The starting design was a nanobody directed at a guanylate kinase from the unclassified Parcubacteria group. All structures and outcomes described here were computed, and none rests on a binding measurement.

Target sequence: MKHLIVIAGPTGCGESSVTRGILERLKNSERFITTTSRTPRGSEKNGVDYNFISQDDFKKKIAENYFLEYSYIKNRDDYYGTPKHQIDQKIKENKILIFNYDLVGAKAIKENYPGETLSIFIVPESLDQIRKQLLARNPKMPLEDLAKRLKNAEEELKDQTEYEHILVNKYQRLGETIKNCYQLIKQSLG

Starting nanobody: QVQLQESGGGLVQAGGSLRLSCAASGNDFRLYAFGWYRQAPGKERELVASISRRGDTDYADSVKGRFTISRDNAKNTVYLQMNSLKPEDTAVYYCAAERVFRVRGVSPSNISYKYWGQGTQVTVSS

Backbone model:
Amino acid sequence: MKHLIVIAGPTGCGESSVTRGILERLKNSERFITTTSRTPRGSEKNGVDYNFISQDDFKKKIAENYFLEYSYIKNRDDYYGTPKHQIDQKIKENKILIFNYDLVGAKAIKENYPGETLSIFIVPESLDQIRKQLLARNPKMPLEDLAKRLKNAEEELKDQTEYEHILVNKYQRLGETIKNCYQLIKQSLG
Amino acid sequence: QVQLQESGGGLVQAGGSLRLSCAASGNDFRLYAFGWYRQAPGKERELVASISRRGDTDYADSVKGRFTISRDNAKNTVYLQMNSLKPEDTAVYYCAAERVFRVRGVSPSNISYKYWGQGTQVTVSS
């Protein structure tokens, strides 16, 4: 049984919308919440967007081997980590966990939970679809920033061969993508 | 877990060139960012060049235009081409590696590296 579901994709591919659709339809499912030492931004809430803890507490938890993986970003003075015990507790509660992670995070989950992880990569029909979605979210995005994000998306698409399943999120066909993703998850639950 | 082995150090005259190699063992080389650090006697270790998993590079001002970092994912190897060497480039050079999750757009110079090689000596004579 694969209770740990990684849904990944390049920026602007619709992975968040697919995840939301799955959470609305799949009973006992929840999105896994990453732990960070940064302060909340804007309307972010503890236990919803991240588990926000102090930097001192984060360092203590590193020393206790609390995280299955963590990162430190020097210029931000911020830590990010995946708490292993929280995953283990949710598995004991018979939860299905959805991770919106990149390939590094996906590999970390698979390494720590072999045989229990399903990985799905969401791809667009084209890079033009990503351009349209990025501009819909931020119509005033500077052209230089847009070009950089499109380059990053193109590079992220090269990761697709590392995932068990690839789903095409066809333009304006989000409902189909959610249905196909749901069926893959249901099949893996057995 | 990645293990790192540097090679290519040695003695060279000022103005000369050397190419350092960092062989990485373990799975998933392409997930790692890499940095070359150096430490001269009595000085702190400093980052001289770094490269992201996707090939974006960053350099210390003291080596820009003279040093080039590159990676070969097929050979699981990172290189530092050092041209126009100066006596102040004399140091032990260390390869470092790290993988960063969930944070996009991080310059490789801002990564805190967890995995280190044992170093290779570069000596530039005047």

Numbering runs sequentially along each chain, without an antibody scheme. CDR3 made most of the contacts, with F101 settled among target residues including T34, E69, Y80, Y101 and V104, and the end of the loop running along target Y70 to N75. In CDR1, L31 rested against target L103, V104 and K107. In CDR2, R53 and R54 both paired with target D159.

## Mutant 1: positions 99 and 111

R to K at position 99 and I to V at position 111, both in CDR3, left predicted binding about the same. The lysine stayed against target V104 but lacked the arginine's salt bridges to E69 and E111. The valine made a backbone hydrogen bond to target K74, which the isoleucine had only grazed. Neither substitution was kept.

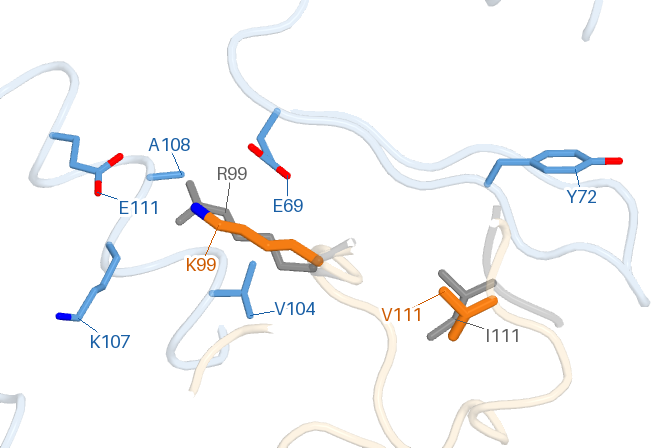
R to K at 99 and I to V at 111 near target E69, Y72, V104 and E111, with old side chains gray, new ones orange and target residues blue. These views use one predicted model apiece and draw its polar contacts as dashes; the text goes by what most predictions agree on, which may be fewer bonds.

## Mutant 2: positions 30 and 31

With R to Y at position 30 and L to W at position 31, in CDR1, predicted binding was far weaker. No reliable pose emerged. Removing the salt bridge to target E162 or crowding the leucine's site at L103, V104 and K107 could have been responsible.

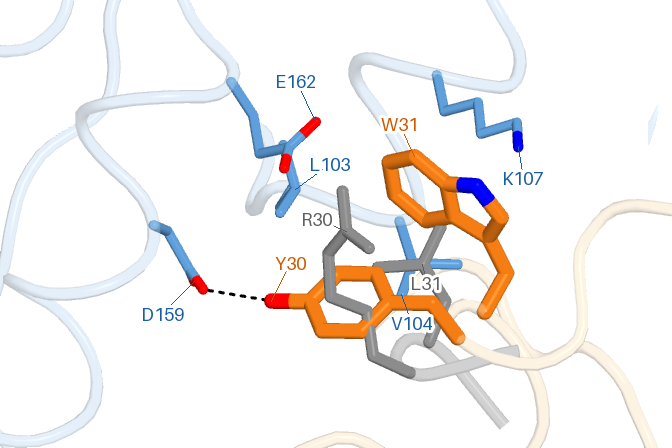
R to Y at 30 and L to W at 31, with target L103, V104, K107 and E162.

## Mutant 3: positions 54 and 101

R to K at position 54 in CDR2 and F to E at position 101 in CDR3 came out far behind in the prediction. The complex could not be modelled with confidence. The arginine had paired with target D159, and the phenylalanine had lain beside target E69, which might repel a glutamate.

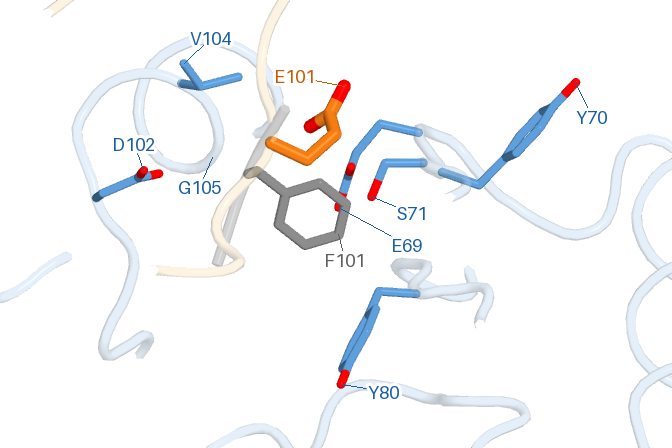
F to E at 101, with target E69, Y80, D102 and V104.

## Mutant 4: positions 28 and 109

D to E at position 28 in CDR1, with S to Y at position 109 in CDR3, was predicted to weaken binding. Like the aspartate, the glutamate paired with target K107 while lying near the similarly charged E111. The tyrosine found no lasting contact, and the serine's backbone hydrogen bond to target K74 disappeared, a possible cause.

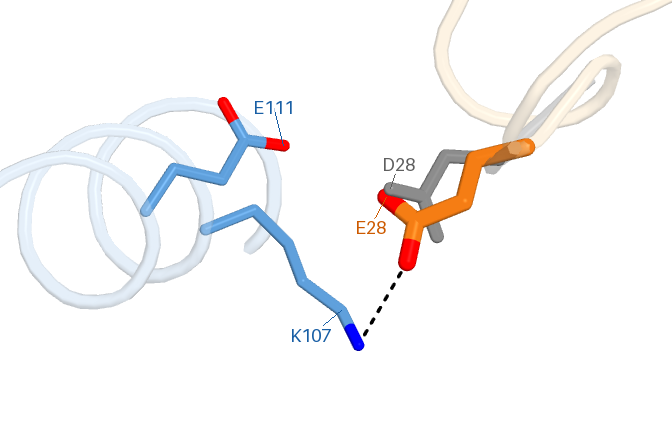
D to E at 28, with target K107 and E111.

## Mutant 5: positions 54 and 104

R to L at position 54 in CDR2 and R to P at position 104 in CDR3 came out ahead in the prediction. The leucine gave up the salt bridge to target D159 and a hydrogen bond to E155, but lay along N152, E155 and E156, probably against their side-chain carbons. The proline lost the salt bridge to target E156 and only brushed R76, though it may have stiffened the loop. Binder R53 gained a salt bridge to target D102, and binder D56 a hydrogen bond to target N152. The pair became the running best.

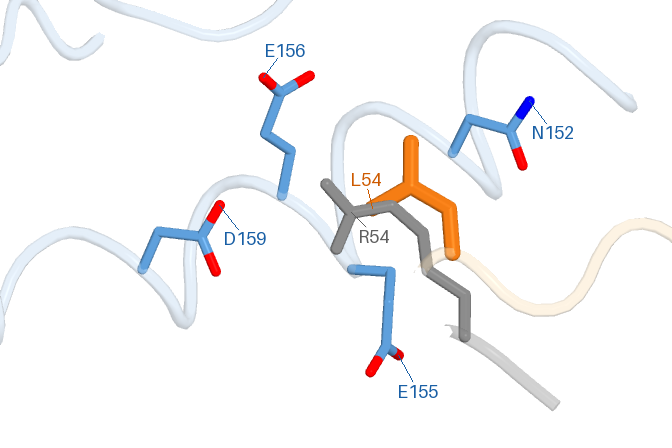
R to L at 54, with target N152, E155, E156 and D159.

## Mutant 6: positions 99 and 103

The mutant with R to H at position 99 and V to M at position 103, in CDR3, was expected to be a far weaker binder. The shorter, mostly neutral histidine touched target V104 without the arginine's salt bridge to E111. The methionine met target S71 and I73 instead of Y80, which binder F101 also left. Since K99 had been tolerated without that bridge, its loss alone seems an insufficient explanation.

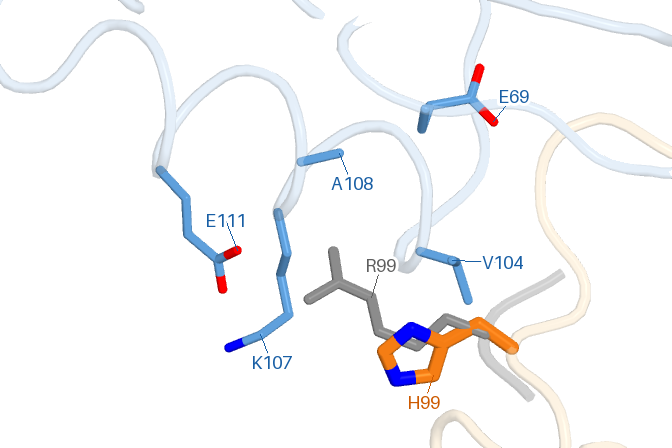
R to H at 99, with target E69, V104 and E111.

## Mutant 7: positions 54 and 102

Predicted binding was far weaker after L to D at position 54 in CDR2 and R to K at position 102 in CDR3. The pose was left uncertain. Aspartate would bring negative charge to the leucine's site beside target E155 and E156, while lysine might not reproduce the arginine's contact with D102 and salt bridge to E156.

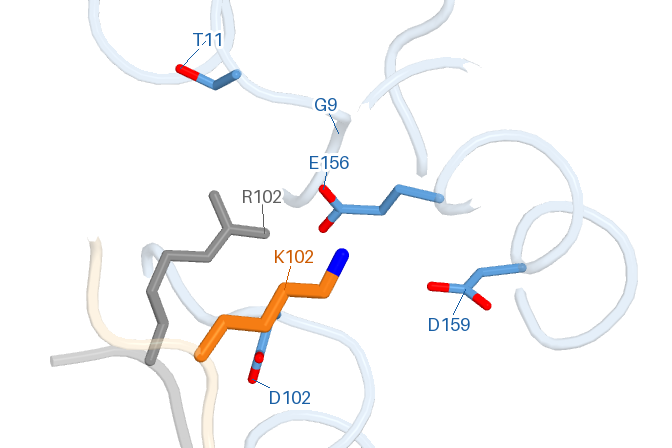
R to K at 102, laid onto the earlier design's pose, with target D102, E156 and D159.

## Mutant 8: position 30

R to K at position 30 in CDR1 made little difference to predicted binding. The lysine preserved the salt bridge to target E162, suggesting that either positive side chain served here. The running best retained arginine.

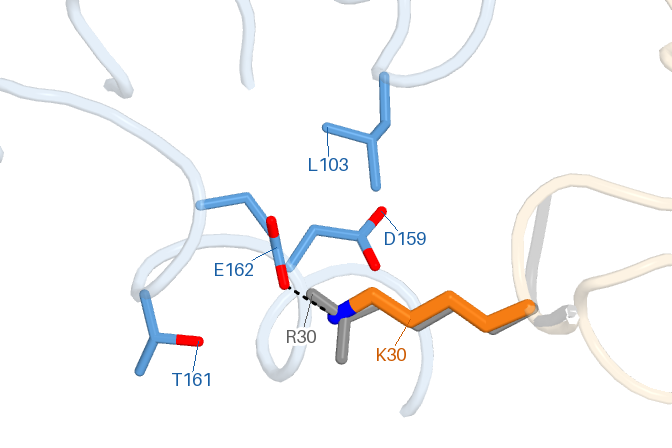
R to K at 30, with target D159 and E162.

## Mutant 9: positions 103 and 111

V to Y at position 103 and I to L at position 111, both in CDR3, were predicted to strengthen binding. The valine had touched target Y80, whereas the tyrosine also reached T34, E69 and S71 and hydrogen-bonded to E69. A ring with a hydroxyl plausibly suited this partly polar pocket. Binder F101 left target Y80 and gained G105 and A108. The leucine, like the isoleucine, only skimmed the target around Y72 and K74. Both substitutions entered the running best.

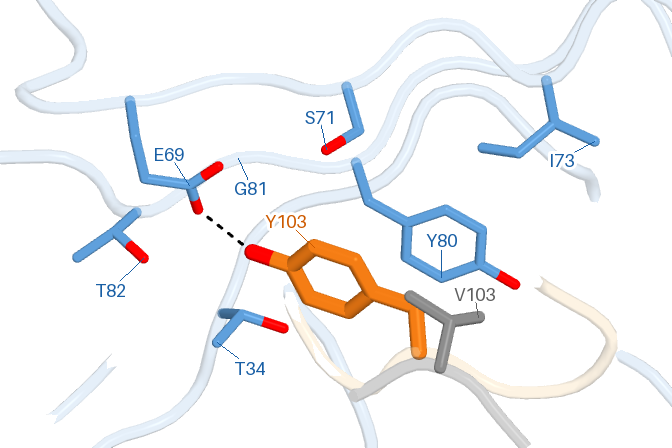
V to Y at 103, with target T34, E69, S71 and Y80.

## Mutant 10: positions 54 and 102

L to F at position 54 in CDR2, with R to H at position 102 in CDR3, fell far behind in the prediction. The phenylalanine kept the leucine's neighbors and added a backbone hydrogen bond to target K151. The histidine lay against target Y101, abandoning D102 and the salt bridge to E156, and binder R53 also lost D102. Poorer pairing with these acidic residues may explain the drop.

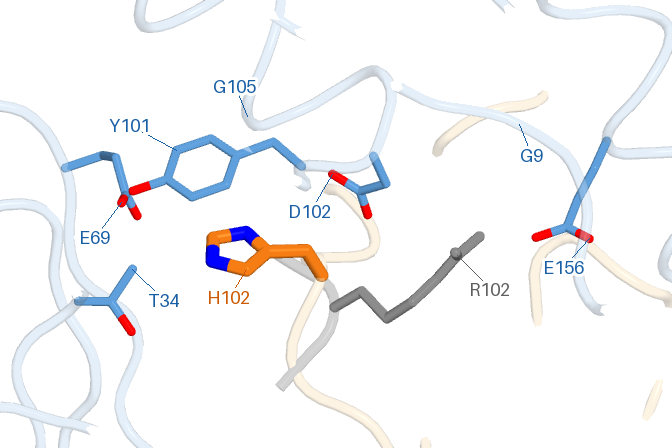
R to H at 102, with target Y101, D102 and E156.

## Mutant 11: positions 28 and 112

D to W at position 28 in CDR1 and S to W at position 112 in CDR3 made predicted binding far weaker. W28 leaned on target K107 and removed the like-charge approach to E111. W112 touched target Y72 and K74 but lost the serine's backbone pairing with Y72. The whole pose shifted, perhaps to accommodate the bulky rings.

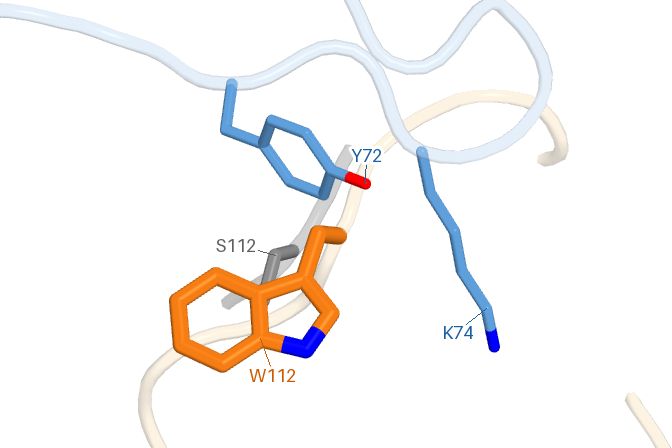
S to W at 112, with target Y72 and K74.

## Mutant 12: positions 30 and 54

R to S at position 30 in CDR1 and L to I at position 54 in CDR2 gave what was expected to be a far weaker binder. The arginine had by then paired with target D159, and the serine held no steady contact. The isoleucine kept the leucine's neighbors, while binder R53 lost its bridge to target D102. The missing salt bridges were a plausible cause.

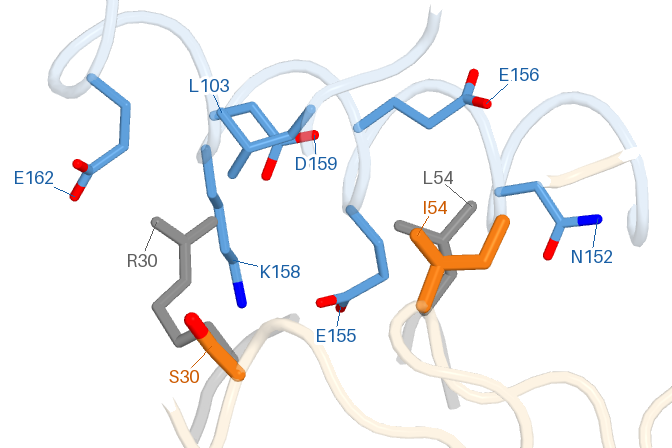
R to S at 30 and L to I at 54, with target N152, E155, E156 and D159.

## Mutant 13: positions 56 and 100

D to T at position 56 in CDR2 and V to Y at position 100 in CDR3 came out behind in the prediction. The threonine kept the hydrogen bond to target N152, and the tyrosine, like the valine, hardly met target D102 and V104. These contacts did not explain the result, although binder R53, Y103 and P104 lost target D102, T34 and Y50, respectively.

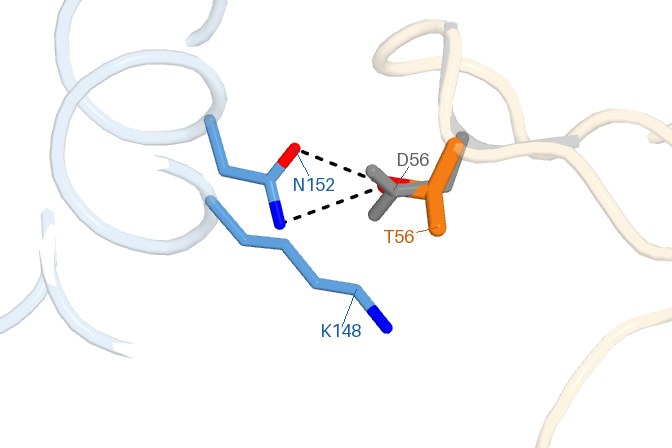
D to T at 56, with target K148 and N152.

## Mutant 14: positions 31 and 100

L to A at position 31 in CDR1, together with V to L at position 100 in CDR3, was predicted to weaken binding greatly. The alanine only grazed target V104 and K107 and no longer reached L103, probably leaving this greasy patch poorly covered. Position 100 remained marginal to the interface.

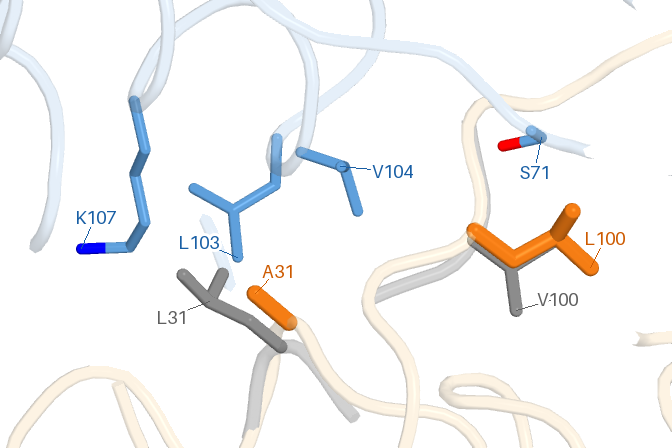
L to A at 31 and V to L at 100, with target S71, L103, V104 and K107.

## Mutant 15: positions 100 and 104

With V to L at position 100 and P to R at position 104, in CDR3, the mutant was far behind in the prediction. L100 again made only glancing contact. The proline had come to rest against target Y50 and Y80, whereas the restored arginine found no stable partner. Binder R102 also lost target D102 and E156, suggesting a disturbed loop.

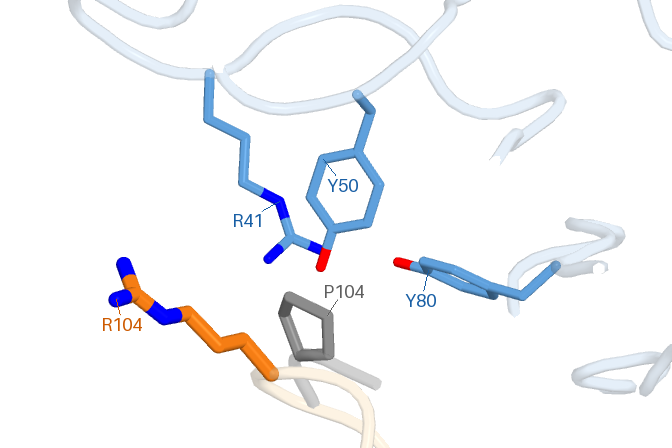
P to R at 104, with target R41, Y50 and Y80.

## Mutant 16: positions 101 and 103

F to Q at position 101 and Y to L at position 103, in CDR3, left predicted binding essentially level. The leucine touched target I73 and Y80 but lacked the tyrosine's hydrogen bond to E69. The glutamine supplied one instead, possibly compensating, and kept the phenylalanine's contacts with target V104 and G105. The running best was unchanged.

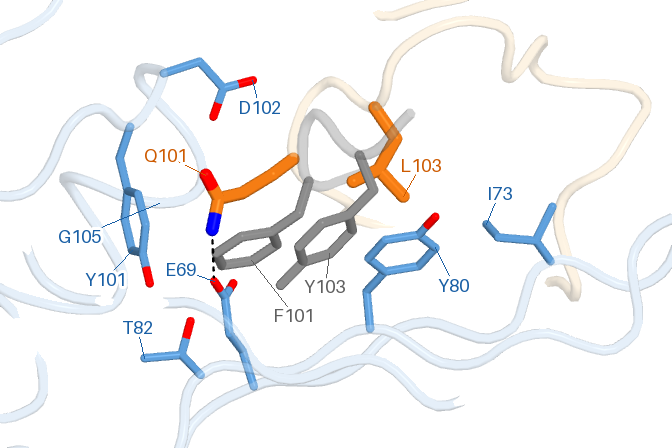
F to Q at 101 and Y to L at 103, with target E69, I73, Y80 and Y101.

## Mutant 17: position 104

P to W at position 104 in CDR3 was predicted to weaken binding. The tryptophan replaced the proline's contacts with target Y50 and Y80 with nothing lasting, and binder Y103 lost target T34. Proline's compact, rigid ring may have held the loop in a better shape.

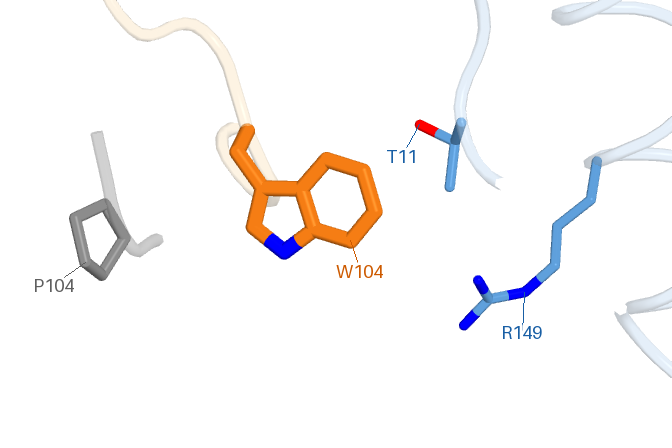
P to W at 104, with the old binder laid onto the new pose and target T11 and R149 drawn.

## Mutant 18: position 101

Predicted binding was stronger with F to K at position 101 in CDR3. The lysine retained target E69, V104 and G105, exchanging A108 for Y101. Its carbon chain could cover the valine while its positive charge probably suited the nearby E69, although no salt bridge appeared. Binder R102 and Y103 gained hydrogen bonds to target D102 and G81, respectively, while binder R53 lost D102 and binder P104 lost target Y50. This mutant became the running best.

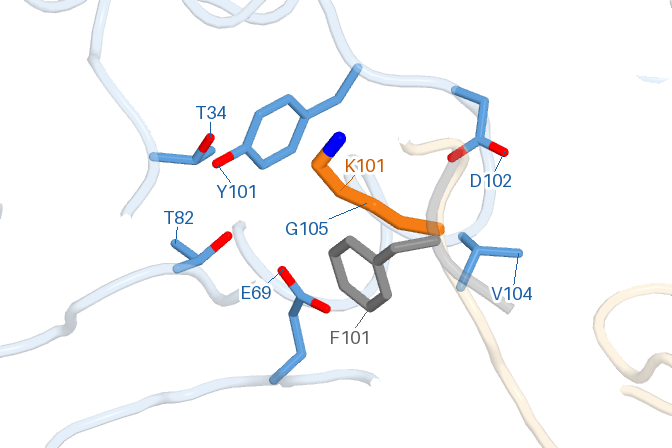
F to K at 101, with target E69, Y101, V104 and G105.

## The final design and the target's preferences

The best design overall carried L54, K101, Y103, P104 and L111. Its interface was modelled with confidence, and its predicted binding was far stronger than that of the start.

Final nanobody: QVQLQESGGGLVQAGGSLRLSCAASGNDFRLYAFGWYRQAPGKERELVASISRLGDTDYADSVKGRFTISRDNAKNTVYLQMNSLKPEDTAVYYCAAERVKRYPGVSPSNLSYKYWGQGTQVTVSS

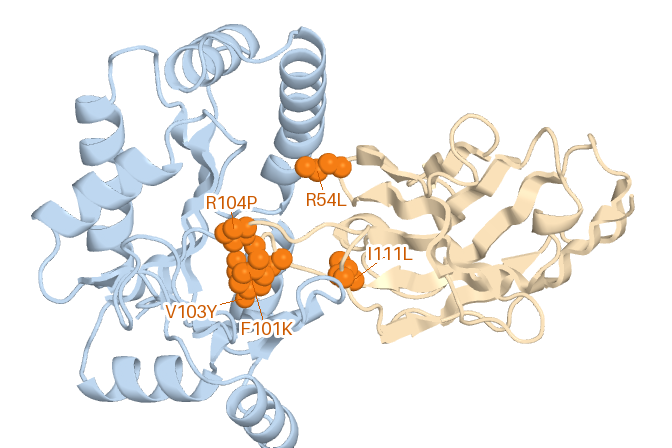
The final complex, with the target pale blue, the binder pale orange and side chains differing from the start as orange spheres.

The predictions favor a CDR3 that fills the pocket around target E69, with lysine at binder position 101, tyrosine at 103 reaching target T34 and Y80, and proline at 104. They favor keeping the backbone pairing of binder N110 and S112 with target K74 and Y72. Positive side chains at binder positions 30, 53, 99 and 102 complement the target's acidic E111, E156 and D159. Leucine suits position 31, over target L103 and V104, and position 54, along target N152 to E156.

The predictions disfavor acidic residues at 54 or 101, replacing R102, shrinking 30 or 31, and tryptophan at 28, 31, 104 or 112. Only the preferences at 101 and 104, and the tolerance of lysine at 30, were tested by single substitutions, so the rest are less certain.